Researcher: This site on a Yippee domain-containing protein from Brassiceae mixes aromatic and aliphatic side chains with many acidic ones. How does a helical minibinder cover the greasy parts without stranding the charges?

The target is: MGMVFLIEKEEPAFTCVTCNAQIALGAHLLDDFYNLFEFYQVYNVMVGKDLVPYGNDLYYGYEVSCVNCCTVIGWRQIQDEPGTLYFRFEHGRIAPPPPPPPPPPPPPPPPQNPPDVQP

The starting binder is: SMQAYLKSPKGRREFLIRKRNPLQRRARQSEKRIQEIEEQGDPSQEDQQEIQKKRQNLQMIAEFLQIIAERL

Folding the sequences together gives this model.
Amino acid sequence: MGMVFLIEKEEPAFTCVTCNAQIALGAHLLDDFYNLFEFYQVYNVMVGKDLVPYGNDLYYGYEVSCVNCCTVIGWRQIQDEPGTLYFRFEHGRIAPPPPPPPPPPPPPPPPQNPPDVQP
Amino acid sequence: SMQAYLKSPKGRREFLIRKRNPLQRRARQSEKRIQEIEEQGDPSQEDQQEIQKKRQNLQMIAEFLQIIAERL
């Protein structure tokens, strides 16, 4: 049963606001929580080696930077309970993908000949 | 898969609970630390700054817990 389809070539992505590098996909968004986008999968980032405080020292995480422009854009959150690791980015550091364009208008209906045969 | 689970209603609820539990624990720890400092008497300027920061964090935690509760 060997038919292979290339169904999806490109997904809309969240991008670094500084350099437009693709950072995360909408399909991987866990939550938009208190001005932070949270993802379980990200791309084109470097994760720092040092654990740093953020969020008024409420949280700790490793700094996450865009690989293209080296700007710090978020953190790899260290979960106090084991089993969940995720990434947080500030709303001003990455941008959501633009909304899809509206669909084109439907074509006009064709002229209808068979019902036009009236009694 | 882990992606499908985290997008499901059950996975979303568990993710929210995993956010909630450490915040609740940190709130209890912060309250305990404030009480310990205040029971010593004559808090230093450094101790007073620590109390103020922990009270600000308790207010932030209360806001986060409210958001989580509305989504659960």

Modeller: Every structure and outcome here is a computed view of the interface, with no laboratory measurement behind it.

Researcher: Round one changes the binder's glutamine 3 to proline and phenylalanine 64 to methionine. What happens?

Modeller: Gln3 rests on target Tyr40, and Phe64 on target Phe33, Tyr34, Leu58 and Tyr59. The modelled interface deteriorates. No reliable pose emerges, so the contacts cannot explain why.

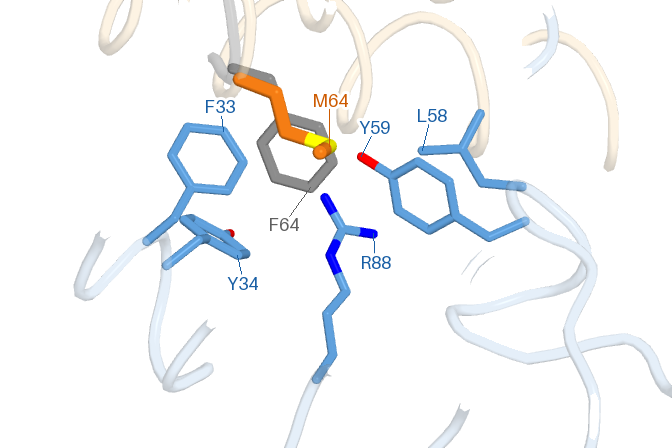
Phenylalanine 64 to methionine, overlaid on the earlier pose near Phe33, Tyr34, Leu58 and Tyr59, with the old side chain gray, the new orange and target residues blue. Each close-up shows one of several predicted models, with close polar atoms joined by dashes; the description keeps to bonds found in a majority of the models.

Researcher: And that pair plus glutamine 40 to alanine?

Modeller: The binder's Gln40 has no lasting contact with the target. This variant is also less likely to bind than the start, by the model. Its placement is uncertain, and the added alanine brings no rescue.

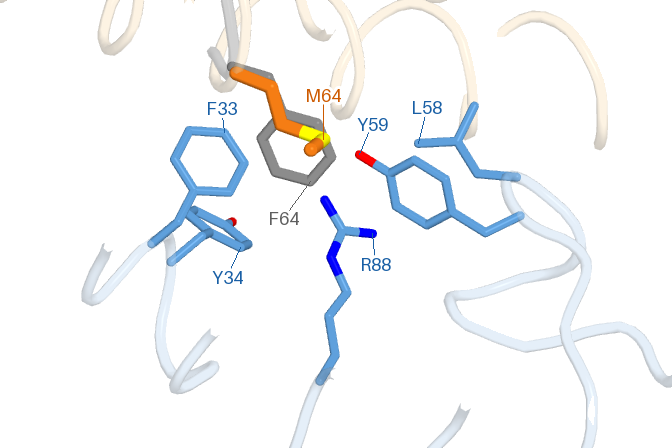
Phenylalanine 64 to methionine, overlaid near target Phe33, Tyr34, Leu58 and Tyr59.

Researcher: What about arginine 12 to glutamine with lysine 19 to arginine?

Modeller: Arg12 hydrogen-bonds to the target's Leu30 backbone. Lys19 forms salt bridges with target Asp31 and Glu38, close to the like-charged Arg88. The modelled interface deteriorates, with no settled pose. Arginine keeps the charge at 19, so shape may matter, or the loss of Arg12 may be responsible.

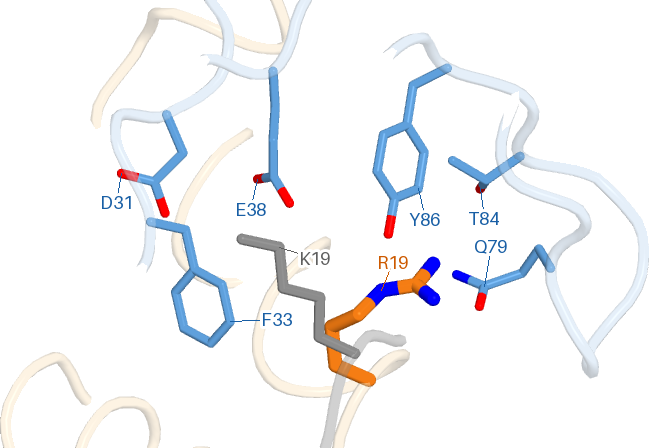
Lysine 19 to arginine, overlaid near target Asp31, Phe33 and Glu38.

Researcher: How do lysine 53 to tyrosine and glutamine 56 to lysine fare?

Modeller: Lys53 makes a salt bridge with target Asp57, while Gln56 only grazes target Asn56. Binding becomes less likely, by the model. Without a dependable pose, the cause stays open.

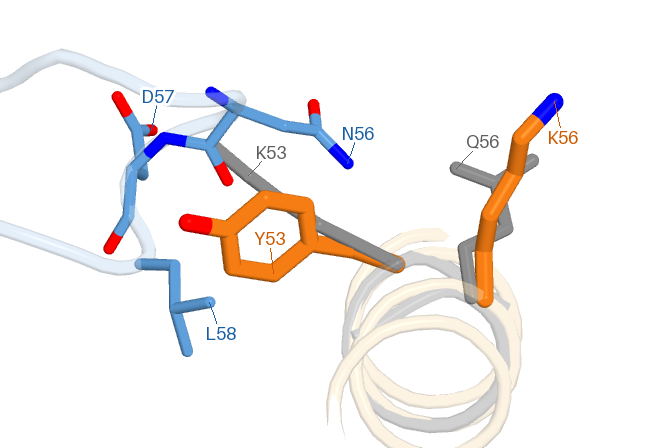
Lysine 53 to tyrosine and glutamine 56 to lysine, overlaid near target Asn56, Asp57 and Leu58.

Researcher: Next, glutamate 63 to alanine and isoleucine 68 to leucine?

Modeller: Glu63 hydrogen-bonds to target Tyr34, and Ile68 leans on target Phe33. The pair makes the modelled interface deteriorate and leaves the docking uncertain. Alanine's side chain cannot hydrogen-bond, which may contribute.

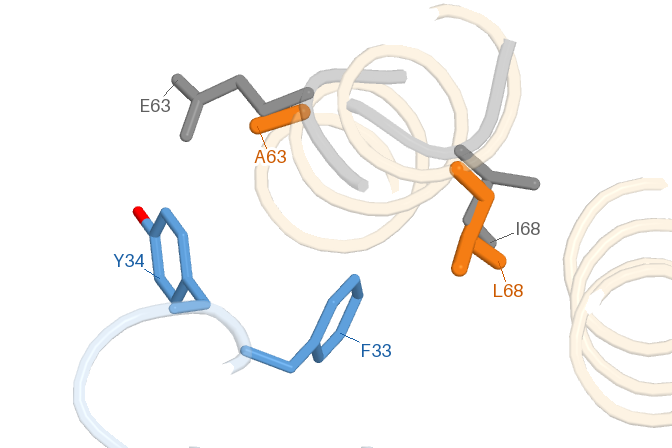
Glutamate 63 to alanine and isoleucine 68 to leucine, overlaid near target Phe33 and Tyr34.

Researcher: What of arginine 12 to glutamine, arginine 18 to tyrosine and proline 22 to valine?

Modeller: Arg12 bonds to the target's Leu30 backbone, Arg18 hydrogen-bonds to its Thr84, and Pro22 sits against its Asp80. By the model, this trio is less likely to bind, and no pose is trustworthy. Removing two arginines beside an acidic surface is a possible cause.

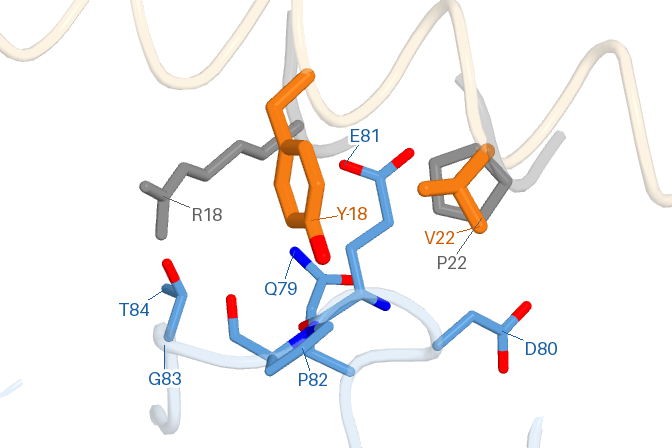
Arginine 18 to tyrosine and proline 22 to valine, overlaid near target Asp80 and Thr84.

Researcher: And glutamine 3 to glutamate with lysine 19 to isoleucine?

Modeller: Gln3 touches target Tyr40, and Lys19 bridges target Asp31 and Glu38. The modelled interface deteriorates, so the start remains the best design so far. There is no firm pose, but isoleucine presumably leaves those acids short of a partner.

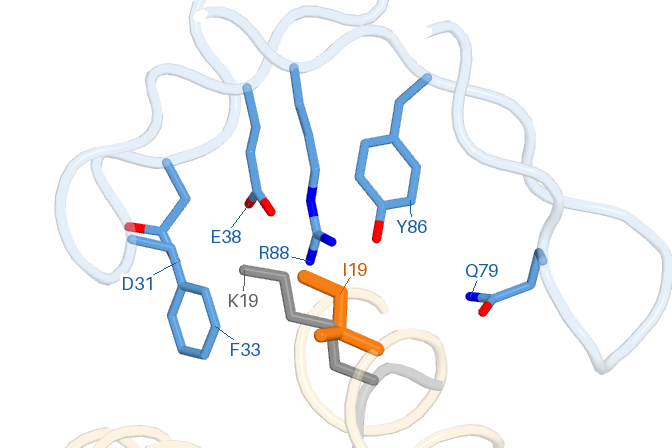
Lysine 19 to isoleucine, overlaid near target Asp31, Glu38 and Arg88.

Researcher: Round eight has proline 22 to glutamate, arginine 26 to leucine and phenylalanine 64 to tyrosine. How does it fare?

Modeller: Pro22 touches target Asp80. Arg26 forms a salt bridge with that acid, lies against target Leu58 and hydrogen-bonds to its backbone. Phe64 covers target Phe33, Tyr34, Leu58 and Tyr59.

The modelled interface improves, and all three replacements carry forward. Glu22 pairs with target Arg88, Leu26 nestles against Leu58 and Tyr59, and Tyr64 keeps Phe33 while hydrogen-bonding to target Asp31. Binder Leu23 loses its contact with Tyr59. Leucine plausibly suits this greasy patch, though the credit cannot be divided.

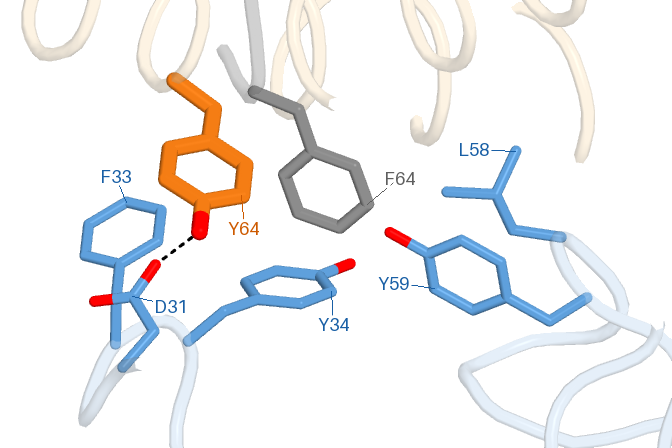
Phenylalanine 64 to tyrosine, with target Asp31, Phe33, Tyr34, Leu58 and Tyr59.

Researcher: From there, glutamate 22 to phenylalanine, methionine 60 to leucine and tyrosine 64 to glutamate?

Modeller: Glu22 pairs with target Arg88, Met60 touches target Tyr34, and Tyr64 meets target Asp31 and Phe33. The modelled interface deteriorates sharply, without a credible pose. Glutamate at 64 probably suits neither the aromatic ring nor the nearby acid.

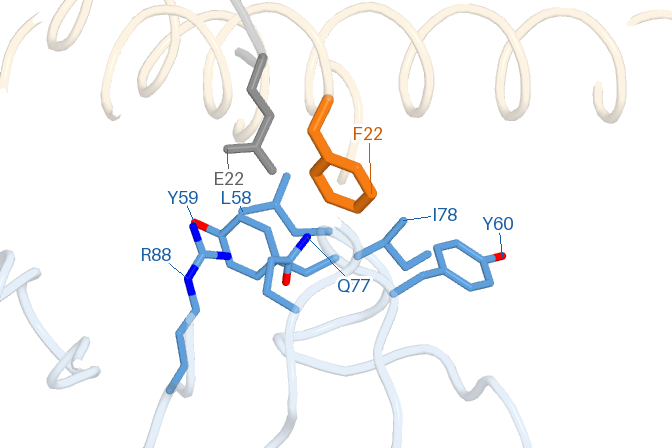
Glutamate 22 to phenylalanine, with target Tyr59, Gln77 and Arg88.

Researcher: What about arginine 25 to asparagine and isoleucine 61 to lysine?

Modeller: Arg25 has a salt bridge to target Asp80, and Ile61 contacts target Leu58. This variant is far less likely to bind, by the model, and cannot be placed reliably. Losing an ion pair and setting a charge against leucine could both hurt.

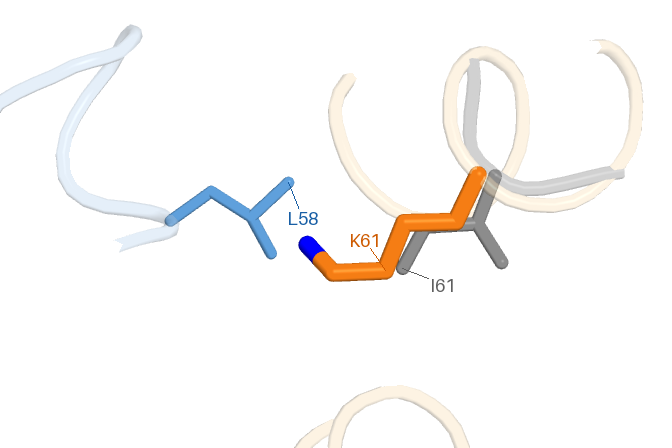
Isoleucine 61 to lysine, overlaid near target Leu58.

Researcher: And glutamine 3 to proline with tyrosine 64 to methionine?

Modeller: Gln3 now has a backbone hydrogen bond with target Tyr40, and Tyr64 meets target Asp31 and Phe33. The modelled interface improves greatly, making this the best design so far.

Pro3 rests on Tyr40, and Met64 lies across Phe33 and Tyr34. Binder Arg12 gains a salt bridge to Asp31 and Lys19 reaches Phe33, while Glu22 loses target Arg88. Pro3 and Met64 also appear in round one, so their different fate depends on having Glu22, Leu26 or both. Perhaps Leu26, by covering target Leu58 and Tyr59, frees position 64 from that job.

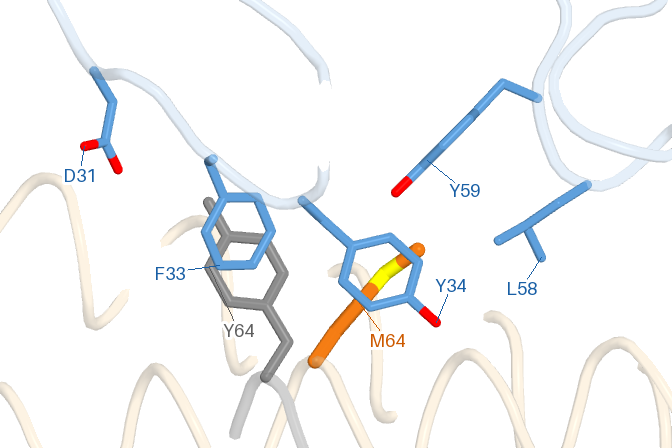
Tyrosine 64 to methionine, with target Asp31, Phe33 and Tyr34.

Researcher: How about leucine 26 to phenylalanine, lysine 53 to glutamate and isoleucine 68 to alanine?

Modeller: Leu26 covers target Leu58 and Tyr59, Lys53 pairs with target Asp57, and Ile68 touches target Phe33. The modelled interface holds about level, and the replacements are not kept.

Phe26 covers the same patch, Glu53 just brushes target Asn56, and Ala68 hardly reaches Phe33. Binder Phe15 gains target Glu38, Gln79 and Tyr86. The lost contacts may be dispensable, or offset by these gains.

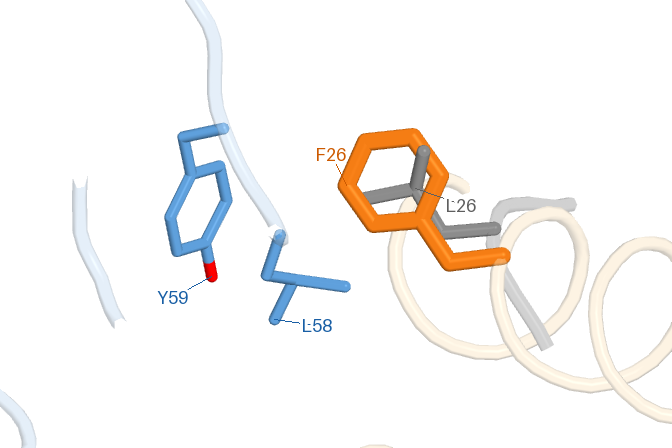
Leucine 26 to phenylalanine, with target Leu58 and Tyr59.

Researcher: What do methionine 2 to histidine and lysine 19 to valine do?

Modeller: Met2 has no regular partner, while Lys19 bridges target Asp31 and Glu38 and touches target Phe33. Binding is much less likely, by the model. No pose is dependable, but the missing salt bridges are the likelier cause.

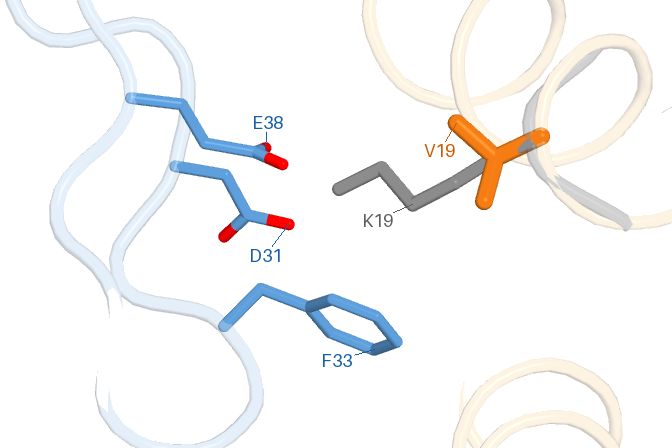
Lysine 19 to valine, overlaid near target Asp31, Phe33 and Glu38.

Researcher: And proline 3 to glutamate, leucine 26 to arginine and methionine 64 to aspartate?

Modeller: These positions contact, in order, the target's Tyr40, its Leu58 and Tyr59, and its Phe33 and Tyr34. The modelled interface deteriorates severely, leaving no clear pose. Each replacement puts a charge where nonpolar atoms pack, which probably costs more than it returns.

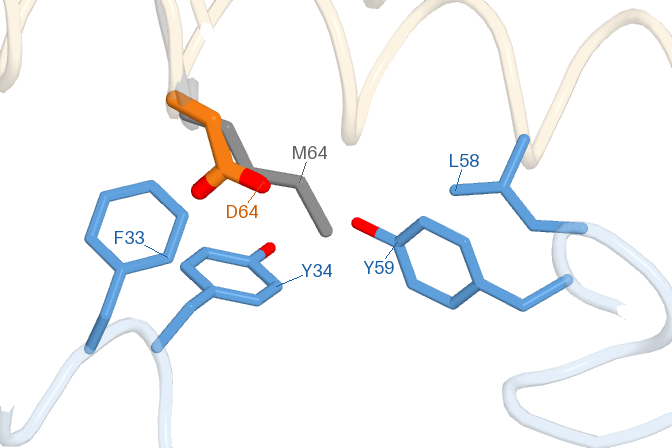
Methionine 64 to aspartate, overlaid near target Phe33 and Tyr34.

Researcher: What about serine 1 to asparagine, glutamate 22 to glycine and leucine 26 to arginine?

Modeller: Ser1 makes no stable contact, Glu22 now lies near the like-charged target Asp80, and Leu26 covers target Leu58 and Tyr59. By the model, the result is far less likely to bind, and its position is unresolved. Glycine may loosen the helix, and arginine may cover that patch poorly. As in round one, Met64 fares badly without Glu22 and Leu26.

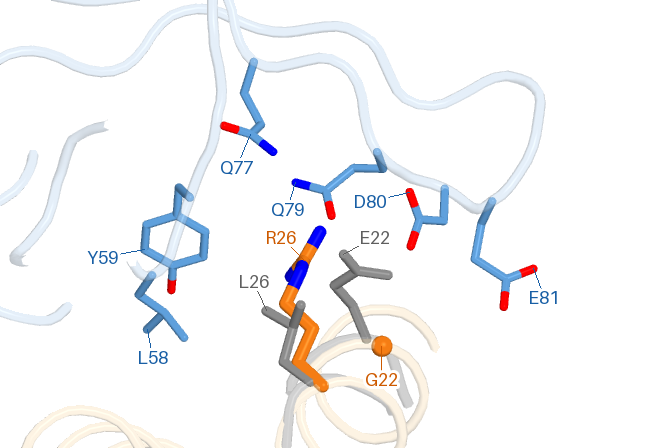
Leucine 26 to arginine and glutamate 22 to glycine, overlaid near target Leu58, Tyr59 and Asp80.

Researcher: How do phenylalanine 15 to histidine and isoleucine 61 to valine fare?

Modeller: Phe15 rests on target Leu30, and Ile61 on target Leu58. The modelled interface improves, and both enter the best design so far.

His15 keeps Leu30, adds target Tyr86 and hydrogen-bonds to target Glu38, while Val61 retains Leu58. Binder Lys7 gains target Tyr40 and Arg18 bonds to target Thr84, though Leu6 and Arg12 let go of Leu30. A ring that both packs and hydrogen-bonds seems apt here, but valine may share the credit.

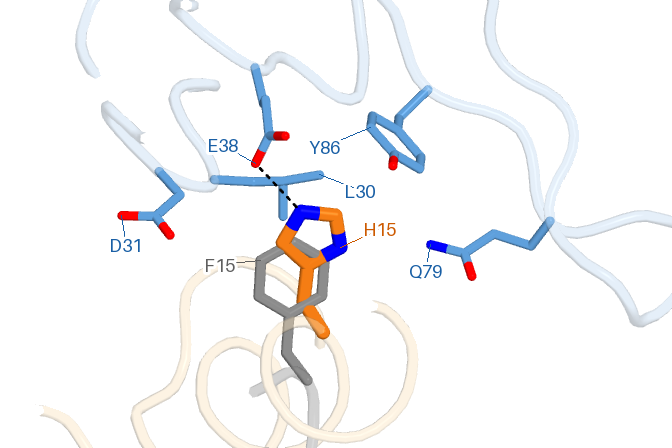
Phenylalanine 15 to histidine, with target Leu30, Glu38 and Tyr86.

Researcher: And lysine 19 to valine with valine 61 to serine?

Modeller: Lys19 engages target Asp31, Glu38 and Phe33, and Val61 touches target Leu58. The modelled interface deteriorates steeply, with no convincing pose. Valine cannot pair with acids, and small, polar serine likely covers leucine badly.

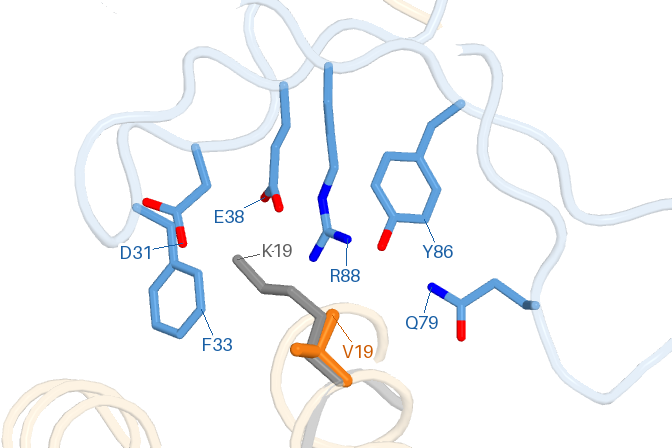
Lysine 19 to valine, overlaid near target Asp31, Phe33 and Glu38.

Researcher: Which design is best overall?

Modeller: The one from round sixteen, carrying Pro3, His15, Glu22, Leu26, Val61 and Met64. By the model, it is far more likely to bind than the start, and its interface is confidently predicted.

Its sequence is: SMPAYLKSPKGRREHLIRKRNELQRLARQSEKRIQEIEEQGDPSQEDQQEIQKKRQNLQMVAEMLQIIAERL

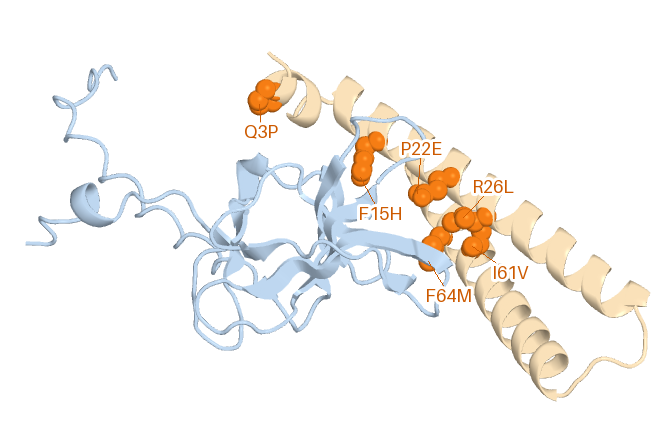
The final complex, with the target pale blue, the binder pale orange and side chains that differ from the start as orange spheres.

Researcher: So what does this target want from a binder?

Modeller: The predictions favor nonpolar cover for its greasy patches: leucine or phenylalanine at binder position 26 over Leu58 and Tyr59, a small aliphatic residue at 61 on Leu58, and Met64 with Ile67 over Phe33 and Tyr34. Pro3 suits Tyr40, though it and Met64 help only alongside the replacements at 22 and 26.

They also favor partners for the target's polar groups: Lys19 between Asp31 and Glu38, His15 at Glu38, Arg25 at Asp80 and Arg71 at Asp31. Hydrogen bonds run from binder Arg18 to Thr84, Glu22 to Gln77 and Glu63 to Tyr34.

The predictions discourage replacing Lys19, even with arginine, putting acids at 3 or 64, putting polar side chains at 61, and restoring arginine at 26. Since replacements always come in groups, each preference for a single position remains an inference.